The patch that this nanobody covers on isopentenyl-diphosphate delta-isomerase from Rhodococcus is mostly helical, with a stretch of strand on one side and a loop from near the end of the chain on the other. It mixes exposed hydrophobic side chains with charged and hydroxyl-bearing ones. Nothing here rests on a binding measurement: every structure and every outcome is a prediction.

The target sequence: MTLEPDLDIRRHVRLVDDASSDLGIVDKLHAHKDGGVRHRAFSVFMFSLDRRLLLQQRAATKYHWPLVWSNSCCGHPLSKSSVLGDAALRLQQELNVQAIDLTEAGTVEYRFDDSASDLTEWELNHVLFGTIGSTVAPNPDEVAATELVTPQQLREACAGRNVSAWFSTVLDTLLTSEVFLESKFSSEWQPTQGDRQ

The starting nanobody: QVQLVESGGGLAQAGGSLRLSCAASGRLSSDARMAWFRQPPGKEREFVAAGSWGMGVTYYADSVKGRFTISRDNAKNTVYLQMNSLKPEDTAVYYCAAIDNPFGSILFNADYWGQGTQVTVSS

Folding the sequences together gives this model.
Amino acid sequence: MTLEPDLDIRRHVRLVDDASSDLGIVDKLHAHKDGGVRHRAFSVFMFSLDRRLLLQQRAATKYHWPLVWSNSCCGHPLSKSSVLGDAALRLQQELNVQAIDLTEAGTVEYRFDDSASDLTEWELNHVLFGTIGSTVAPNPDEVAATELVTPQQLREACAGRNVSAWFSTVLDTLLTSEVFLESKFSSEWQPTQGDRQ
Amino acid sequence: QVQLVESGGGLAQAGGSLRLSCAASGRLSSDARMAWFRQPPGKEREFVAAGSWGMGVTYYADSVKGRFTISRDNAKNTVYLQMNSLKPEDTAVYYCAAIDNPFGSILFNADYWGQGTQVTVSS
Repeated sequence: MTLEPDLDIRRHVRLVDDASSDLGIVDKLHAHKDGGVRHRAFSVFMFSLDRRLLLQQRAATKYHWPLVWSNSCCGHPLSKSSVLGDAALRLQQELNVQAIDLTEAGTVEYRFDDSASDLTEWELNHVLFGTIGSTVAPNPDEVAATELVTPQQLREACAGRNVSAWFSTVLDTLLTSEVFLESKFSSEWQPTQGDRQ
Repeated sequence: QVQLVESGGGLAQAGGSLRLSCAASGRLSSDARMAWFRQPPGKEREFVAAGSWGMGVTYYADSVKGRFTISRDNAKNTVYLQMNSLKPEDTAVYYCAAIDNPFGSILFNADYWGQGTQVTVSS
């Protein structure tokens, strides 16, 4: 019988080297201190059947980025081969929501410092999207609020909110991906000709 | 108010190179993202490349990947598009754009646009 380590998606992250090869698992705080260590993350974009994007506001009690608005769900995958499964787990934990056709659109790498917390985000981010498949019931320990928005509402109605530093970057990664452009959501979220906004 | 001014367009031979510049005047936030779009003759404006230097990220349309490079000087006042291995289908008016809205997408709506600079690539 082989014992696997006790891994906790809320506490652990998976490190990657410069070639994106796996370097193992460390504690989340360790990965964000002293200029940060490069690790995997995911960002989920959940859409309603009428093609609105689900935003979340992080709970006030979150250590990182309290009360900040962001895409539907973010986290750190522990599995090398099942980032979709880890994302589905976090969707359940944070929003009590099931995803239909959760799909990876692409990856983006970024690094930035948060001077307020003296922490660094250095992430190879897996950008994922899917359809909201059940009632969204936010966990108040994780999420302060949610909102469904159109592209126009995102730009106009949300402009004064505090937003995660990574939001625009992961959104643009999603919107430029071929997988998303071929999806049923693209007609509402296309950056192409015939704009009727 | 921000103004964007493109320069560096002109005539090139297929296989050649050009470097476009976009000078920004006025105040952009450090998180502002800059992009290049182009409008080929008789076609709609299309995305070419974008950068978010606060995040260290660049994006490219599939049609230009490996041939074009977007960059920015350290003063953050000028964005460049290095265009290598030019093809006749790269002929277009090239526009610089900026998004200074953290919820915005450069691919959707830009806050500021330049006047454009013509690039013509002959075979």

Residues are numbered sequentially along each chain, without an antibody numbering scheme. At the start, the binder's CDR3 lay across the target from Pro151 and Arg155 to Leu175 and Pro191. CDR2 reached the strand around the target's Tyr110, and Arg33 in CDR1 formed a salt bridge with the target's Asp172. Each variant was made from the best design so far and compared with it, and every replacement was in the binder.

The first variant, Gly104→Leu in CDR3, came out ahead in the prediction. Glycine had offered a backbone hydrogen bond to the target's Ser168. Leucine gave that up and rested against the target's Arg155 and Cys158. Arginine has a long hydrocarbon stem beneath its charge, and covering that stem and the cysteine probably outweighed the lost bond and a few contacts shed elsewhere. Leu104 was carried forward.

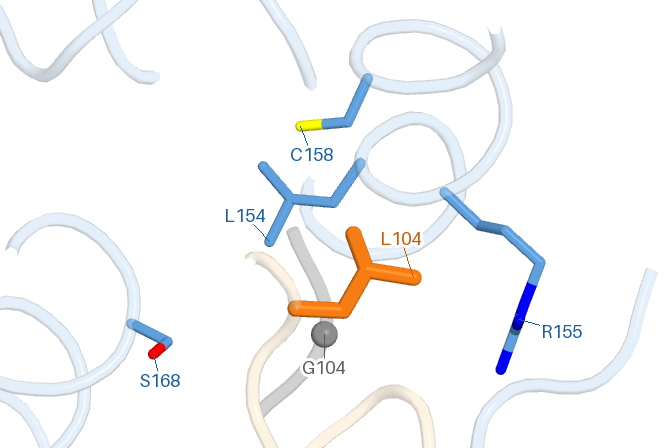
Gly104→Leu beside the target's Arg155, Cys158 and Ser168, with the old side chain in gray, the new one in orange and target residues in blue. These views use one predicted model apiece and draw its polar contacts as dashes; a bond that most other predictions lack is treated as absent in the text.

Next came Arg33→Asn in CDR1, Ser52→Gly and Val57→Asp in CDR2, and Phe103→Met in CDR3, a combination that was far inferior by the score. Before the change, Arg33 had hydrogen-bonded to the target's Ser168, Ser52 had grazed Thr169, Val57 had leaned on Val108, and Phe103 had met Val163 and Ser164. Afterwards the complex could not be modelled with confidence, so there were no new contacts to read. Putting a charge beside a valine and shortening a hydrogen-bond donor are both plausible costs, but no single replacement could be blamed.

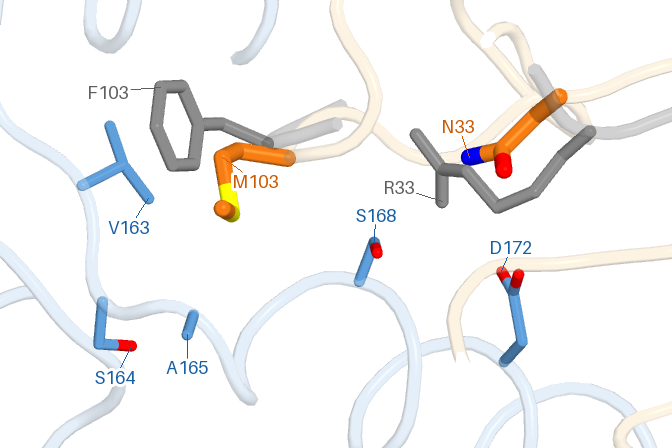
Phe103→Met and Arg33→Asn, shown with the target's Val163, Ser164, Ser168 and Asp172.

Tyr59→Asp, in CDR2, fell far behind in the prediction. The tyrosine had hydrogen-bonded to the backbone of the target's Thr169 while lying against Asp172 and Thr173. Aspartate kept none of this and found only a hydrogen bond to the target's Thr176. It likely lacked both the reach and the broad face of the ring, and it brought negative charge to an already acidic helix.

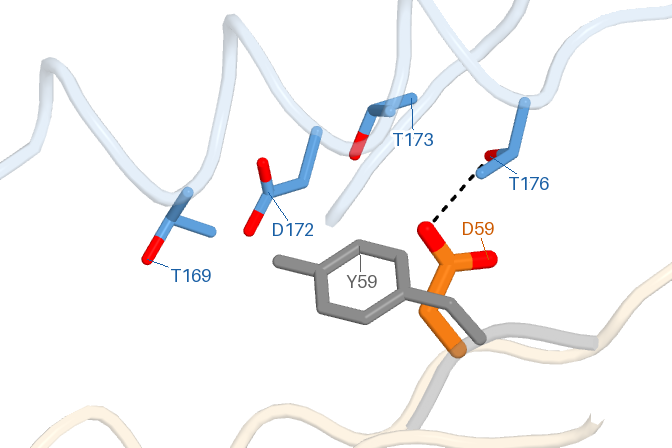
Tyr59→Asp near the target's Thr169, Asp172, Thr173 and Thr176.

With Phe108→Tyr in CDR3, the design was inferior by the score. Phenylalanine had sat among the target's Pro151, Leu175, Trp189, Gln190 and Pro191. Tyrosine added a hydrogen bond to the backbone of Trp189 but left Pro151, and the binder's Phe47 and Tyr59 lost their contacts with the target's Thr176 and Thr173, respectively. Accommodating a hydroxyl in this largely nonpolar spot may have shifted the binder more than the bond was worth.

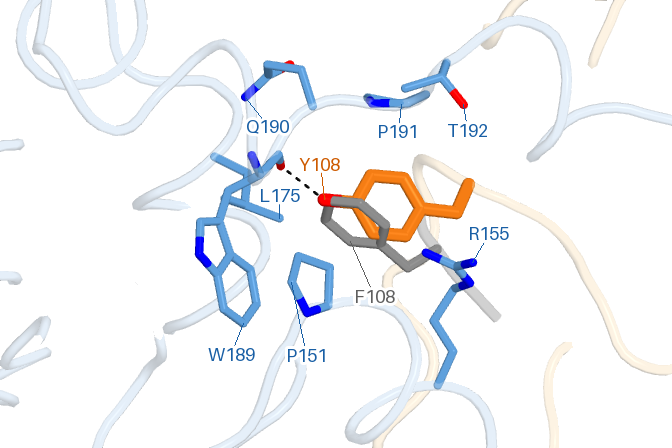
Phe108→Tyr among the target's Pro151, Leu175, Trp189, Gln190 and Pro191.

Pro102→Thr, also in CDR3, came out behind. Both residues made the same backbone hydrogen bond to the target's Ser168, and the binder's Ser105 even gained a contact with the target's Leu171. The contacts did not explain the decline.

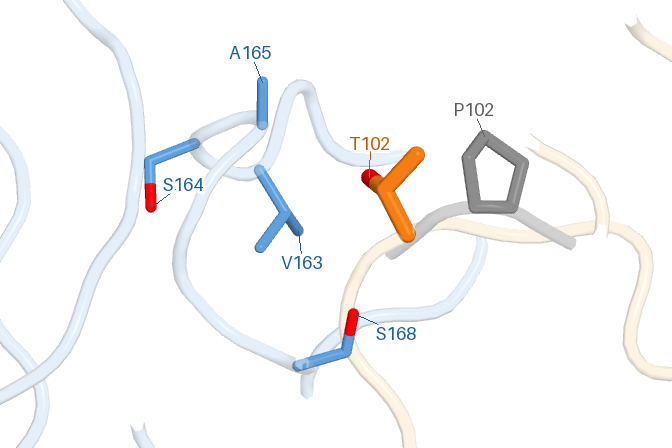
Pro102→Thr with the target's Val163, Ser164, Ala165 and Ser168.

The CDR3 replacement Leu107→Tyr proved far inferior by the score. Leucine had fitted against the target's Asp172, Leu175 and Pro191. Tyrosine stayed with Pro191 and reached Thr176, but let go of Asp172 and Leu175. The long, polar-tipped ring was probably unable to settle as close to the helix as leucine had.

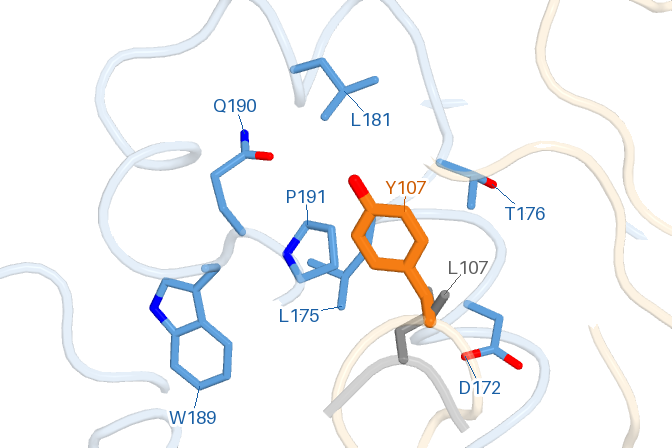
Leu107→Tyr near the target's Asp172, Leu175, Thr176 and Pro191.

Leu104→Met left the design behind in the prediction. Methionine touched the same target residues as leucine, Arg155 and Cys158, so the list of partners offered no explanation. One possibility is that its more flexible, unbranched chain cost more to hold in place.

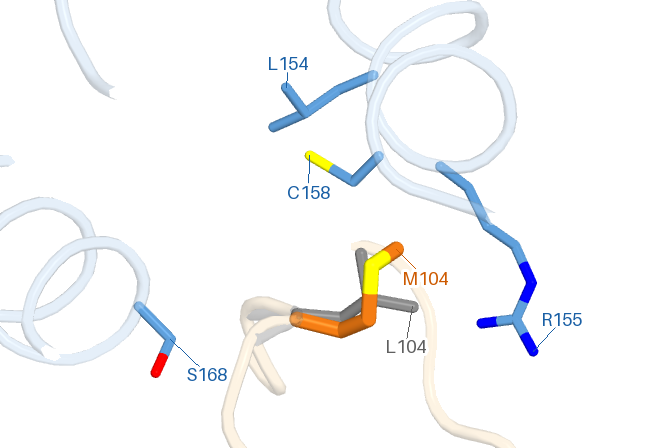
Leu104→Met beside the target's Leu154, Arg155 and Cys158.

By the score, Leu107→Phe was inferior to the best design so far. The ring kept leucine's contacts with the target's Asp172, Leu175 and Pro191, and added Thr176. Touching more of the target was evidently not enough. Taken with the larger loss for tyrosine, this suggested that a flat aromatic ring was a poor shape for the site.

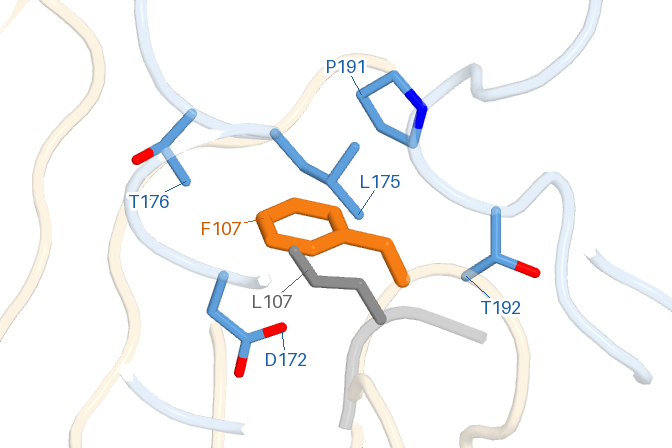
Phe at position 107 after Leu107→Phe, with the target's Asp172, Leu175, Thr176 and Pro191.

Another variant, Leu104→Thr, came out behind. Where leucine had lain against the target's Arg155 and Cys158, threonine only brushed Arg155, Ser168 and Leu171. Nearby, the binder's Ile106 gained a backbone hydrogen bond to the target's Asp172, while Leu107 lost touch with that residue. Threonine was probably too short and polar to cover what leucine had covered.

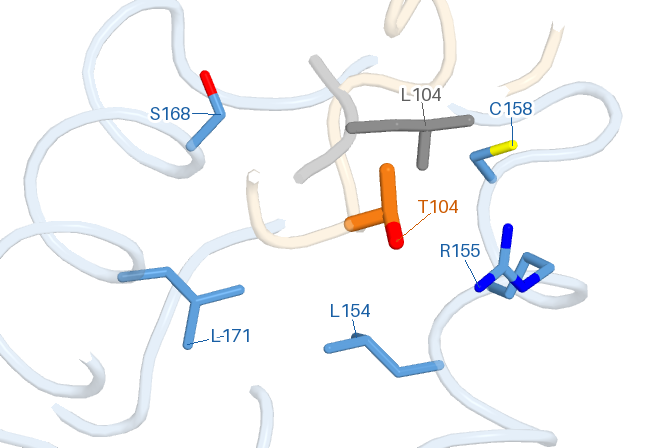
Leu104→Thr near the target's Arg155, Cys158, Ser168 and Leu171.

Leu107→Ile was superior by the score. Isoleucine retained the target's Asp172, Leu175 and Pro191 and also met Thr176. These were the very partners that phenylalanine had reached, so the difference presumably lay in fit. A compact aliphatic side chain that branches close to the backbone may have nestled against the helix with less strain. Ile107 joined Leu104 in the best design so far.

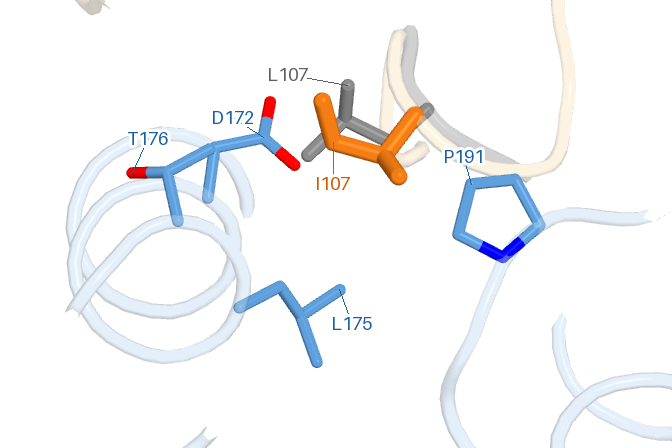
Leu107→Ile with the target's Asp172, Leu175, Thr176 and Pro191.

Further along CDR3, Asn109→Phe put the design behind in the prediction. Asparagine had made a backbone hydrogen bond to the target's Arg155, which phenylalanine traded for side-chain contact with Leu154 and Arg155. The binder's Ile107 gained a backbone hydrogen bond to the target's Thr192, but Phe108 slipped off Pro191 and Tyr59 off Thr173. In this setting, the new ring may have disturbed the way the loop was seated.

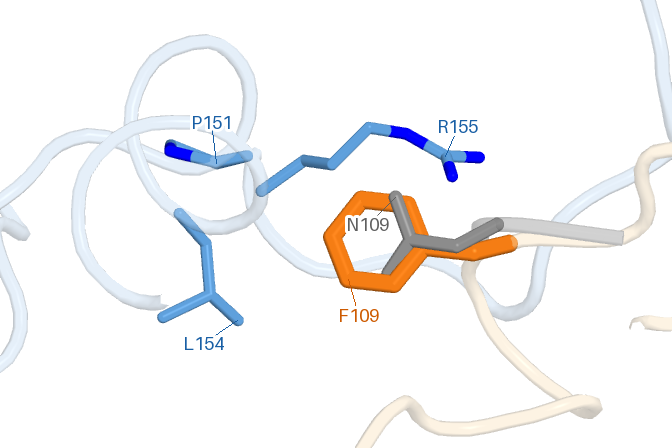
Asn109→Phe beside the target's Pro151, Leu154 and Arg155.

The prediction placed Phe108→Leu ahead. In the best design so far, phenylalanine had touched the target's Pro151, Gln190 and Pro191. Leucine kept Gln190 and exchanged the prolines for Leu175 and Trp189, while the framework residue Arg45 gained a backbone hydrogen bond to the target's Gln193. A smaller, wholly nonpolar side chain seemed to fit between the helix and the loop better than either ring had. Leu108 was kept.

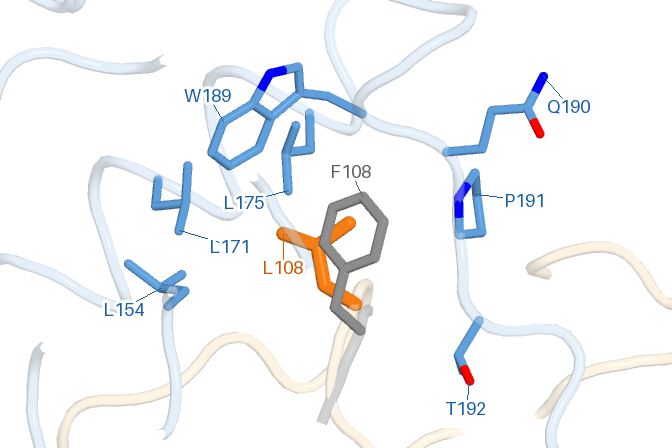
Phe108→Leu among the target's Leu175, Trp189, Gln190 and Pro191.

Met55→Arg, in CDR2, came out about level. Methionine had rested on the target's Tyr110 and Phe112. Arginine held on to Phe112, lost Tyr110, and hydrogen-bonded to Ser168, Thr169 and the backbone of Ala165. Polar groups pay a price for leaving water, so the new bonds may only have made up for that and for the lost aromatic contact. Met55 stayed.

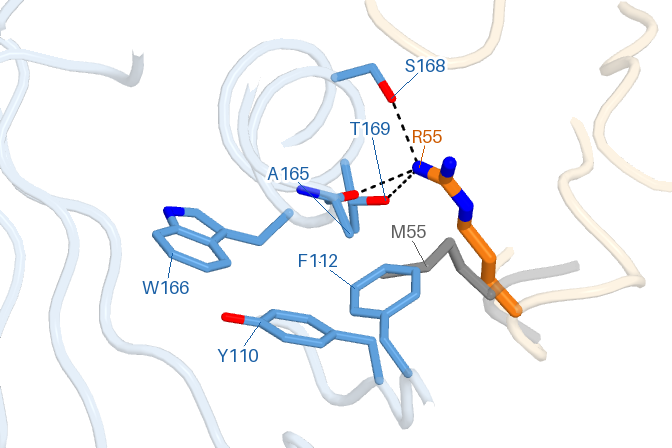
Met55→Arg with the target's Tyr110, Phe112, Ala165, Ser168 and Thr169.

Arg33→Lys made no appreciable difference to the score. Lysine reproduced arginine's hydrogen bond to the target's Ser168 and its salt bridge with Asp172, which suggested that either long, positive side chain could serve here. The replacement was not adopted at this point.

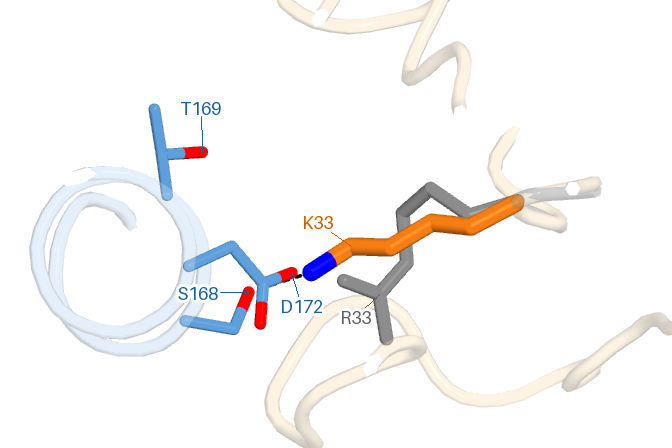
Arg33→Lys near the target's Ser168, Thr169 and Asp172.

A variant combining Arg33→Lys, Met55→Arg, Leu104→Gly and Ile107→Leu came out far behind. Lys33 preserved the bonds to the target's Ser168 and Asp172, but Arg55 now only skimmed Phe112, Ala165 and Thr169. Gly104 abandoned the target's Leu154, Arg155 and Cys158, Leu107 no longer met Asp172, and Pro102 lost its backbone bond to Ser168. The replacements at 33 and 55 had each been neutral alone, while the other two undid earlier gains. Those reversals were therefore the likelier cause, though this variant could not apportion the loss.

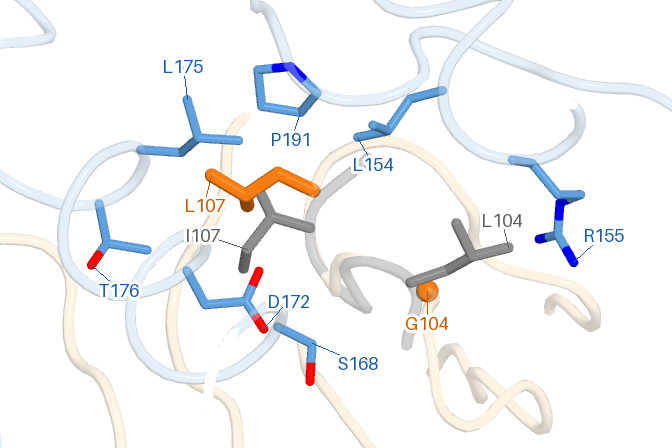
Ile107→Leu and Leu104→Gly, shown with the target's Leu154, Arg155, Asp172, Leu175 and Pro191.

Arg33→Lys, Ser52→Glu, Asn109→Phe and Ala110→Pro, made together, were superior by the score. Lys33 kept the hydrogen bond to the target's Ser168 but lost the salt bridge with Asp172. Where serine had hardly reached the target's Thr169, Glu52 lay against it and hydrogen-bonded to it, despite bringing a like charge near Asp172. Phe109 covered the target's Pro151, Leu154 and Arg155, this time preserving the backbone bond to Arg155. Position 110 in CDR3 had no lasting contact with the target as either alanine or proline.

Why had Phe109 fared differently than before? Its neighbor at 108 was now leucine, which had vacated the target's Pro151, and the new proline may have stiffened the loop. Both ideas are inferences, and the gain belonged to the four replacements as a group. All four were carried forward.

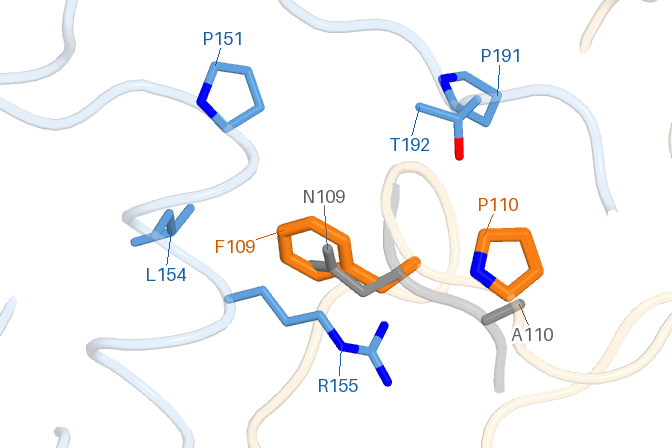
Asn109→Phe and Ala110→Pro, with the target's Pro151, Leu154, Arg155 and Pro191.

Pro102→Gln finished roughly even in the prediction. The backbone hydrogen bond to the target's Ser168 persisted, and the glutamine side chain added no contact. Because glutamine was tolerated, the earlier loss with threonine was hard to attribute simply to removing proline's rigidity, although the surrounding sequence had changed since then. Pro102 remained.

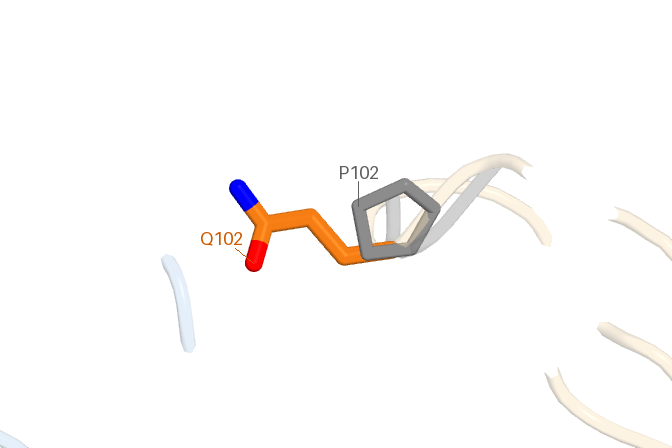
Pro102→Gln, with no target residue close enough to be drawn.

The best design overall carried Arg33→Lys, Ser52→Glu, Gly104→Leu, Leu107→Ile, Phe108→Leu, Asn109→Phe and Ala110→Pro. It was far superior to the starting nanobody by the score, and its interface was predicted with confidence.

Its sequence: QVQLVESGGGLAQAGGSLRLSCAASGRLSSDAKMAWFRQPPGKEREFVAAGEWGMGVTYYADSVKGRFTISRDNAKNTVYLQMNSLKPEDTAVYYCAAIDNPFLSIILFPDYWGQGTQVTVSS

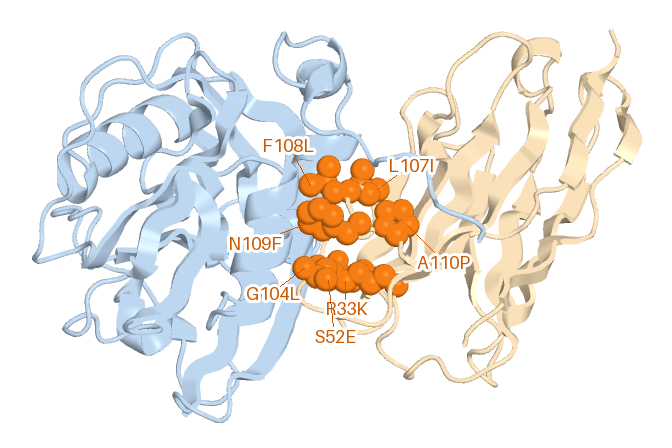
The whole final complex, with the target in pale blue, the binder in pale orange and the side chains that differ from the start as orange spheres.

For this target, the predictions favor a CDR3 with branched aliphatic side chains at its core: leucine at 104 against the target's Arg155 and Cys158, isoleucine at 107 against Asp172, Leu175 and Thr176, and leucine at 108 against Leu175 and Trp189. Phenylalanine at 109 can cover the target's Pro151 and Leu154, but it was favored only alongside other changes. In CDR2, they favor keeping tyrosine at 59 along the helix at the target's Thr169 to Thr173, while position 55 accepts methionine or arginine beside Phe112.

Polar contacts surround that core in the modelled complex. Lysine or arginine at 33 and the backbone at 102 bond to the target's Ser168. The binder's Glu52 bonds to Thr169, its Ser105 and the backbone of Ile106 to Asp172, and its Asp111 to Arg155, though none of these bonds was tested in isolation. The predictions argue against aromatic rings at 107, tyrosine at 108, aspartate at 59, threonine at 102, and glycine, threonine or methionine at 104. On this surface they favor nonpolar side chains of the fitting size and shape, and an extra hydrogen bond or contact alone is no assurance of a gain.